Mutating a minibinder against a phosphopantetheine-binding protein

The target is a phosphopantetheine-binding protein from Isosphaera pallida.

Target sequence: MTMRTTPPISGSAVADDLLSQVADEVRRAAKLPADRIMQPSSRLVEDLGIDSLDLVGVMLQVQDRFGVEIDDDDVVKLTTLEALTTYVAQRLPQV

Starting binder, the first reference: QRKKLTEEERERFRREIRKKMEELAKRLRKRKRYKYLNPGYVRKYINILVKLEIEPDKSFKNIDEEEKKEIVKEFSKELLRMLREAQ

Co-folded model of the target and the binder:
Amino acid sequence: MTMRTTPPISGSAVADDLLSQVADEVRRAAKLPADRIMQPSSRLVEDLGIDSLDLVGVMLQVQDRFGVEIDDDDVVKLTTLEALTTYVAQRLPQV
Amino acid sequence: QRKKLTEEERERFRREIRKKMEELAKRLRKRKRYKYLNPGYVRKYINILVKLEIEPDKSFKNIDEEEKKEIVKEFSKELLRMLREAQ
């Protein structure tokens, strides 16, 4: 299922590319193995095994890499790779 | 006495934050990220640490939110000092 009914490939392609980029940063920041399967539905703690102390650094490294602000109160809601990616997408600078 | 129990709860809150903060600082120093830290980022590190590592316990419910904020501010300054001194 795609997120919207819009036909533009750029919207879907950007979302998939951004997911890949966020996944890369999460893998790098949490030092996950290169062969760790990461899917949109992967839960950062339960499925990927990121301990919550490492998650602190992961969130801030994602914030730094993409130039977005992650609200402290929202962190507890960003439990999957997809949720984190969507959050970042919504906050990317327009220009 | 209620006042005494609340103070003991605050001291335990500080102790848990310090324990986690010191480990966080070790990890940050290994990654050489301290040169990107400013007071706002450091406060965010401590706030997120509290929300993810400490508040899920719920054993600190007798500490009001303003007291928690002041304690977080205290440790934010300490973490910043620790990271800058390690340069």

All structures and outcomes here come from computer prediction, and none from an experiment.

1. K44D with L52F makes binding far less likely, by the model, and leaves no reliable pose. In helix 2 of the reference, K44 forms salt bridges with target E69 and D72, while L52 lies against target L55 and V75. Aspartate could be repelled and phenylalanine could be too bulky, but the pair can't be separated.

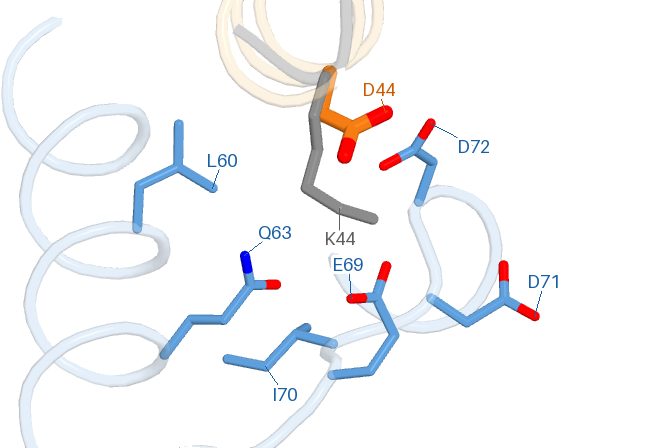
K44D overlaid on the reference pose near target E69 and D72, with the old side chain gray, the new one orange and target residues blue. These views use one predicted model apiece and draw its polar contacts as dashes; the text follows the consensus of the predictions, so the two can differ.

2. R31M with K44E scores far below the reference, again without a trustworthy pose. The binder's R31, in helix 1, hydrogen-bonds to the backbone of target A29, and methionine's side chain cannot. The likelier problem is another negative charge facing target E69 and D72.

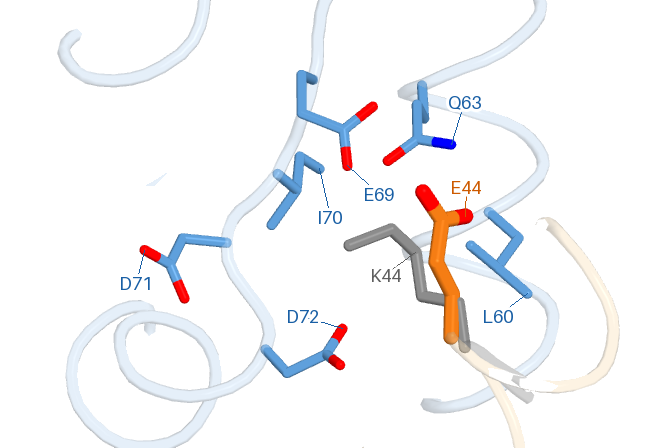
K44E overlaid on the reference pose, beside target Q63, E69 and D72.

3. With R27L and L49K, predicted affinity falls sharply and the placement becomes uncertain. R27, in helix 1, pairs with target D51 and D54, and L49, in helix 2, rests on target L53. The mutant removes a charge from an acidic site and adds one at a hydrophobic site, and either could hurt.

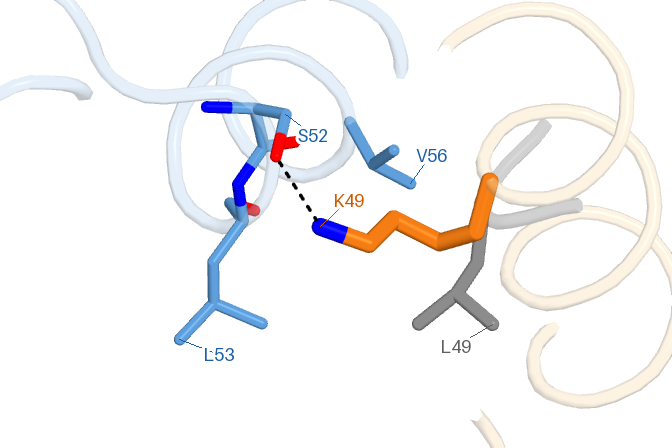
L49K with target S52, L53 and V56.

4. R27H with R33Y scores level with the reference, which stays. H27 gives up the salt bridges but hydrogen-bonds to target D54 and still touches L53. In the binder's loop, Y33 keeps the hydrogen bond to target Q61 and adds contacts with G57 and the A29 backbone. Gains and losses may cancel.

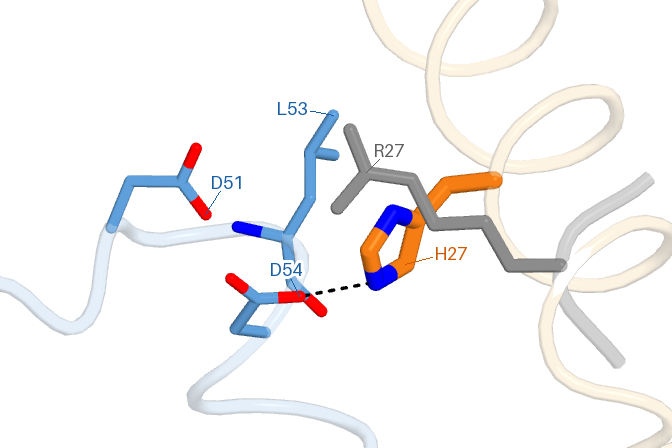
R27H with target D51, L53 and D54.

5. K44R is predicted to impair binding. Arginine keeps the salt bridge to target D72 and the hydrogen bond to the I70 backbone, and adds one to Q63, but loses the E69 bridge and the packing on L60. Positive charge alone seems insufficient, and lysine's smaller tip may fit better between the two acids.

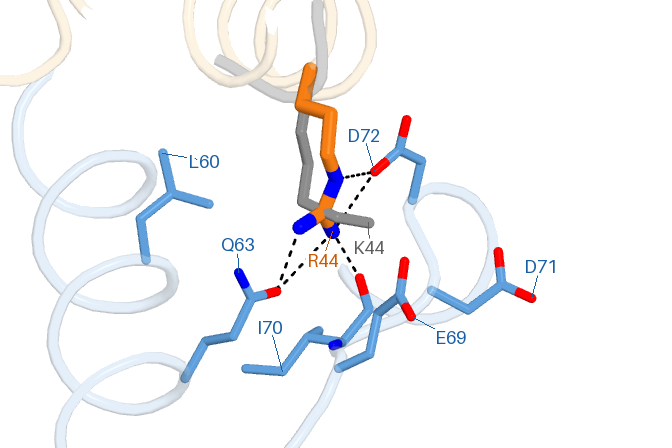
K44R among target L60, Q63, E69, I70 and D72.

6. R27N is expected to be a much weaker binder, and the model cannot place it with confidence. Asparagine is neutral and probably too short to replace arginine's contacts with target D51, L53 and D54. Histidine did reach the last two in mutant 4, so reach may matter alongside charge.

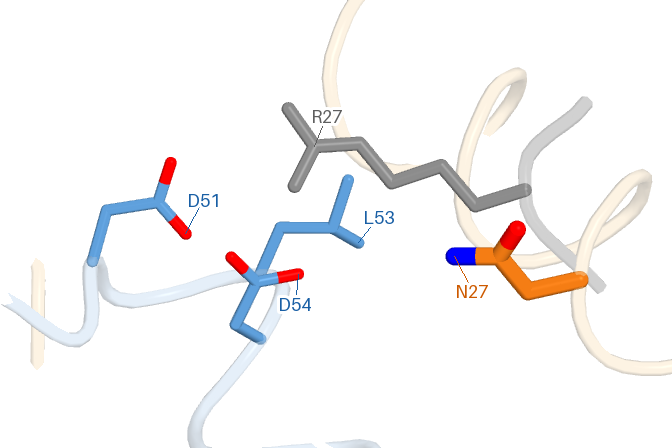
R27N near target D51, L53 and D54.

7. R33K with Y41F scores below the reference. K33 trades arginine's contacts with target Q61 for a salt bridge to D64. In helix 2, F41 lacks the hydroxyl that bonded to D64 and leans on target L60 instead. The new contacts apparently don't repay the lost hydrogen bonds.

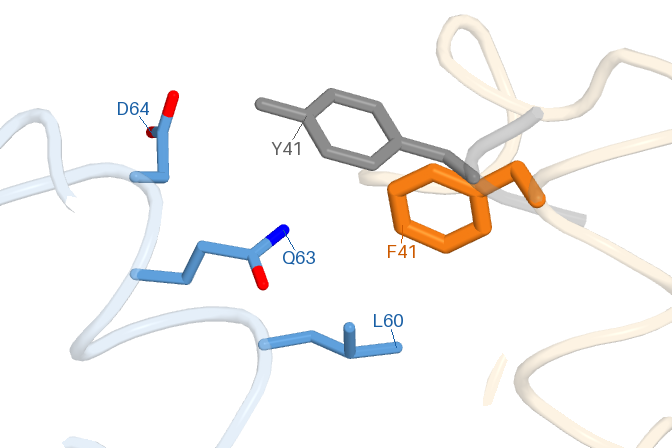
Y41F with target L60, Q63 and D64.

8. R33K with Y41P is less likely to bind, by the model, and has no dependable pose. Proline cannot supply tyrosine's hydrogen bond to target D64 and may distort helix 2. R33K is shared with the previous mutant, so position 41 isn't isolated.

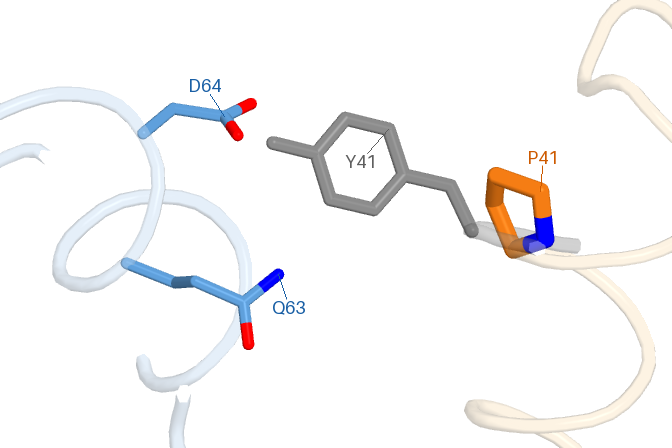
Y41P near target Q63 and D64.

9. With E23I and P56Y, predicted affinity rises, and this becomes the reference. In helix 1, I23 offers target L53 a hydrophobic neighbor in place of an acid. In helix 2, Y56 reaches target V45, where proline made no lasting contact. Binder K20 also picks up target S52 and L53, and binder L24 meets V56, though the bonds from R27 to target D51 and Y41 to target D64 go. Broader hydrophobic coverage is a plausible cause, with neither mutation tested alone.

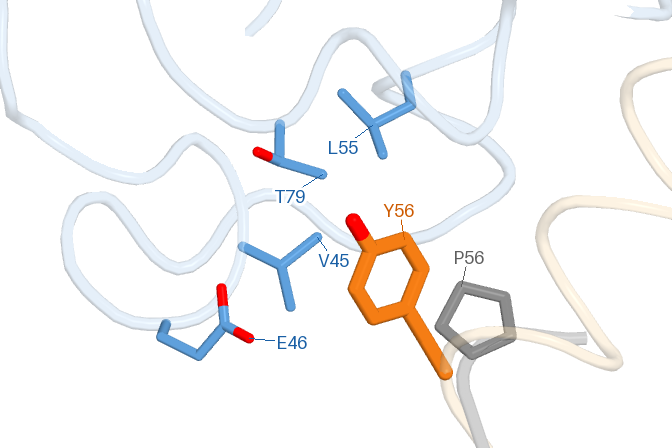
P56Y with the old binder overlaid on the new pose, near target V45, E46, L55 and T79.

10. L28F lowers predicted affinity. Leucine at this helix 1 position only grazes target L60, whereas phenylalanine sits against it. The added contact doesn't explain the loss, though the ring might crowd the binder's own helices.

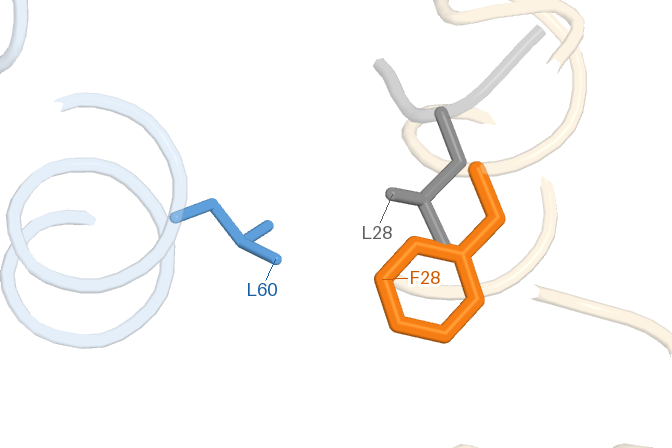
L28F next to target L60.

11. R31L is expected to be a weaker binder. In the current reference, R31 hydrogen-bonds to target Q61 and forms a salt bridge with D64. Leucine makes no stable contact, so it probably gives up both interactions for nothing in return.

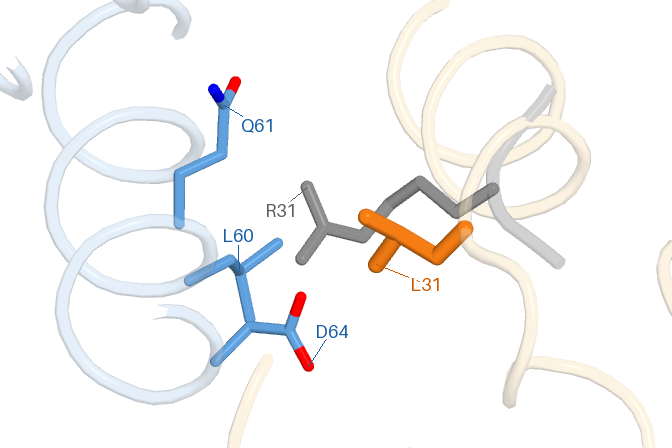
R31L with target L60, Q61 and D64.

12. Y45Q is predicted to improve binding and is carried forward. This helix 2 residue still touches target L60 and now hydrogen-bonds to Q63, which binder K44 releases. Binder Y36 gains a bond to target D64, and binder K51 a salt bridge to D72. A slimmer amide seems to suit this border between hydrophobic and polar surface.

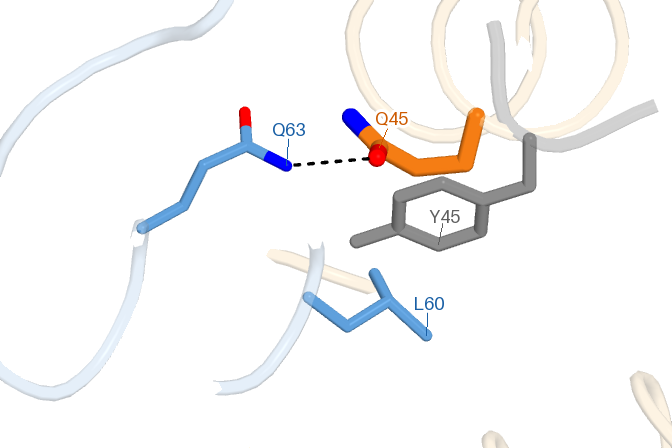
Y45Q beside target L60 and Q63.

13. K51L scores below the new reference. Binder K51, in helix 2, pairs with both D72 and D73 on the target. Leucine still touches D72 but can form neither salt bridge, which likely explains the drop.

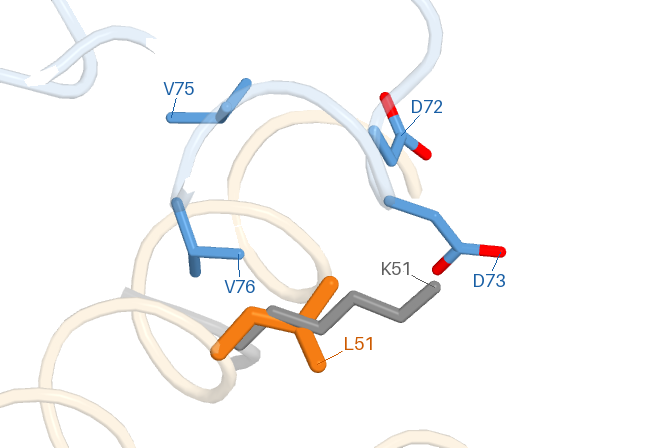
K51L with target D72, D73, V75 and V76.

14. Y36L with K44L is far less likely to bind, by the model. In the binder's loop, L36 loses tyrosine's hold on target D64. L44 stays against target D72 but forfeits the E69 salt bridge. Some hydrophobic packing appears elsewhere, apparently too little to make up for depriving two acids of partners.

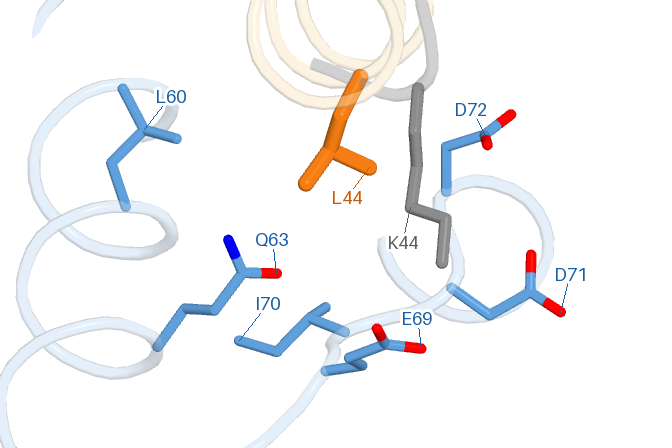
K44L among target Q63, E69, I70 and D72.

15. R31K with Y56K is predicted to impair binding. The binder's K31 hydrogen-bonds to target Q61 in place of the salt bridge to D64, and its K56 loses tyrosine's packing on target V45 without finding another partner. Either loss could be responsible.

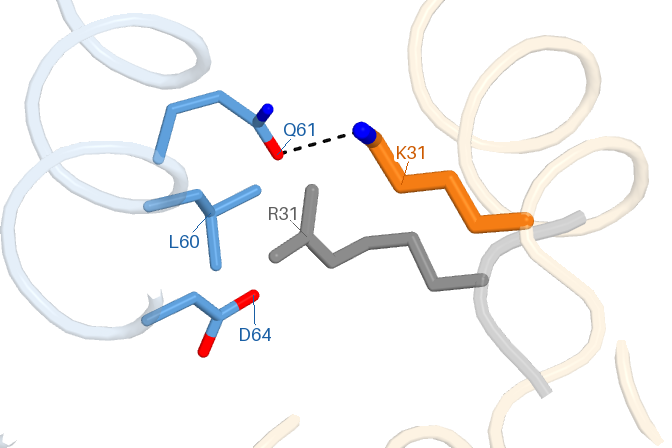
R31K near target L60, Q61 and D64.

16. With K20T and N47Y, predicted affinity falls steeply and no convincing pose remains. K20, in helix 1, contacts target S52 and L53, while N47, in helix 2, hydrogen-bonds to target D72. Threonine may be too short for the first site, or tyrosine too large for the second.

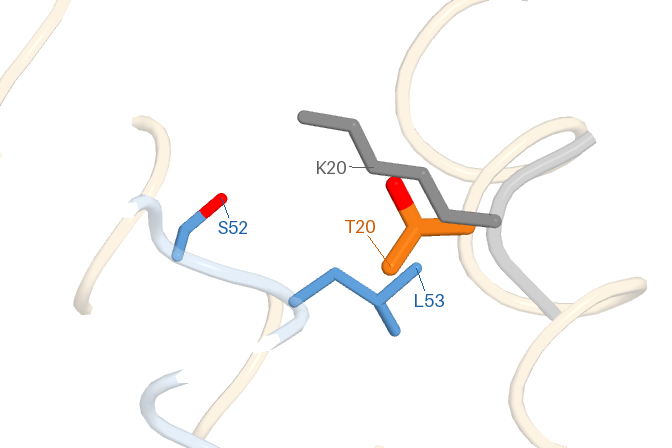
K20T overlaid on the reference pose, by target S52 and L53.

17. I23L with E53T is expected to be a weaker binder. L23 covers target L53 as isoleucine did, but the binder's T53, in helix 2, hardly reaches target S52, which glutamate hydrogen-bonded. That lost bond is the more obvious suspect, although it isn't tested alone.

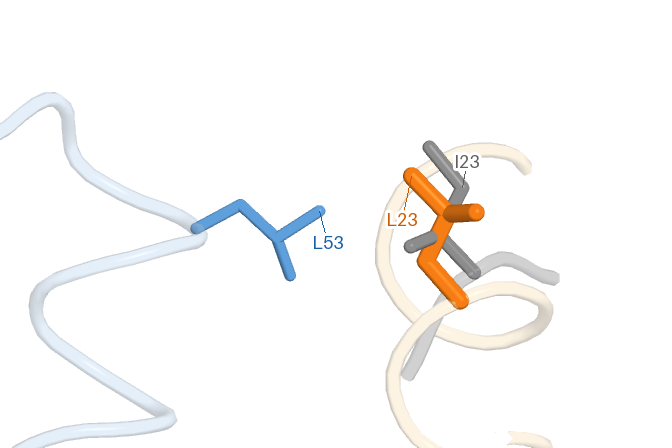
I23L against target L53.

18. R31M with I48M scores above the reference and replaces it. M31 drops the salt bridge to target D64 and only brushes Q61. In helix 2, M48 keeps isoleucine's contacts with target D72 and V75 and extends to V56 and M59. Binder K44 regains its bonds to target Q63 and the I70 backbone, while Y36 and Q45 lose their hydrogen bonds. Flexible methionine filling the hydrophobic patch is the likelier benefit, since losing R31's contacts hurt in mutant 11, but that remains an inference.

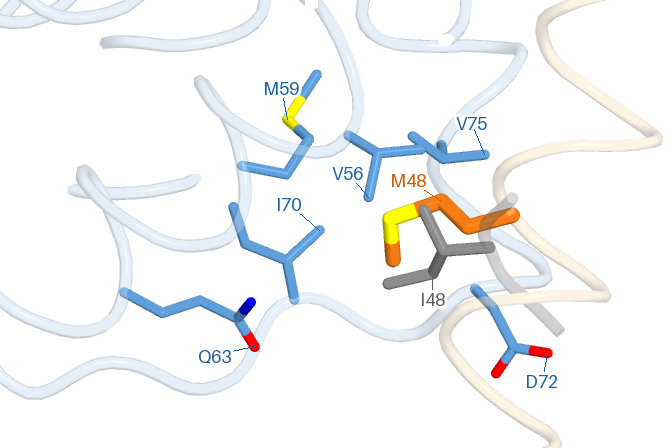
I48M with target V56, M59, D72 and V75.

19. R33K leaves predicted affinity essentially unchanged, and the reference stays. Here R33 forms a salt bridge with target D64, while lysine has no persistent contact, so this bridge seems to contribute little. That hints that position 41 caused the losses in mutants 7 and 8, though their background differed.

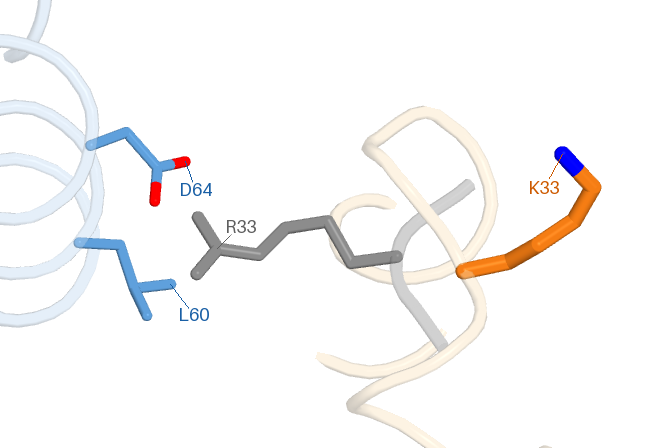
R33K near target L60 and D64.

The best design overall is mutant 18, carrying E23I, R31M, Y45Q, I48M and P56Y. It has a confidently modelled interface and scores far above the starting binder.

Final sequence: QRKKLTEEERERFRREIRKKMEILAKRLRKMKRYKYLNPGYVRKQINMLVKLEIEYDKSFKNIDEEEKKEIVKEFSKELLRMLREAQ

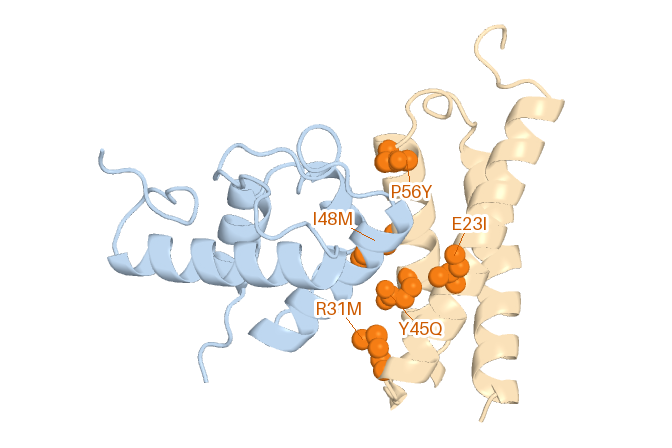
The final complex, with the target pale blue, the binder pale orange and side chains that differ from the start as orange spheres.

The predictions favor a hydrophobic center surrounded by well-matched polar side chains. Binder I23, L24, M48, L49 and L52 cover the patch formed by target L53, L55, V56, M59 and V75. Y56 sits at its edge, touching target I50 and D51 in the final pose. Methionine at 48, isoleucine at 23 and tyrosine at 56 each arrived with a second mutation, so their individual value is uncertain.

Around that center, the clearest preferences in the binder are lysine at 44 for target E69 and the I70 backbone, lysine at 51 for target D73, and a far-reaching hydrogen-bond donor such as arginine at 27 for target D54. Glutamine is favored over tyrosine at 45, although its bond to target Q63 doesn't persist. On evidence from double mutants, binder K20 and E53 are worth keeping for target S52, and N47 for target D72. Position 33 appears more forgiving.

The model argues against acidic or hydrophobic replacements for the lysines facing the target's acids, and even against arginine at 44. It also disfavors asparagine at 27, leucine at 31 and phenylalanine at 28, where extra contact with the target comes with lower predicted affinity.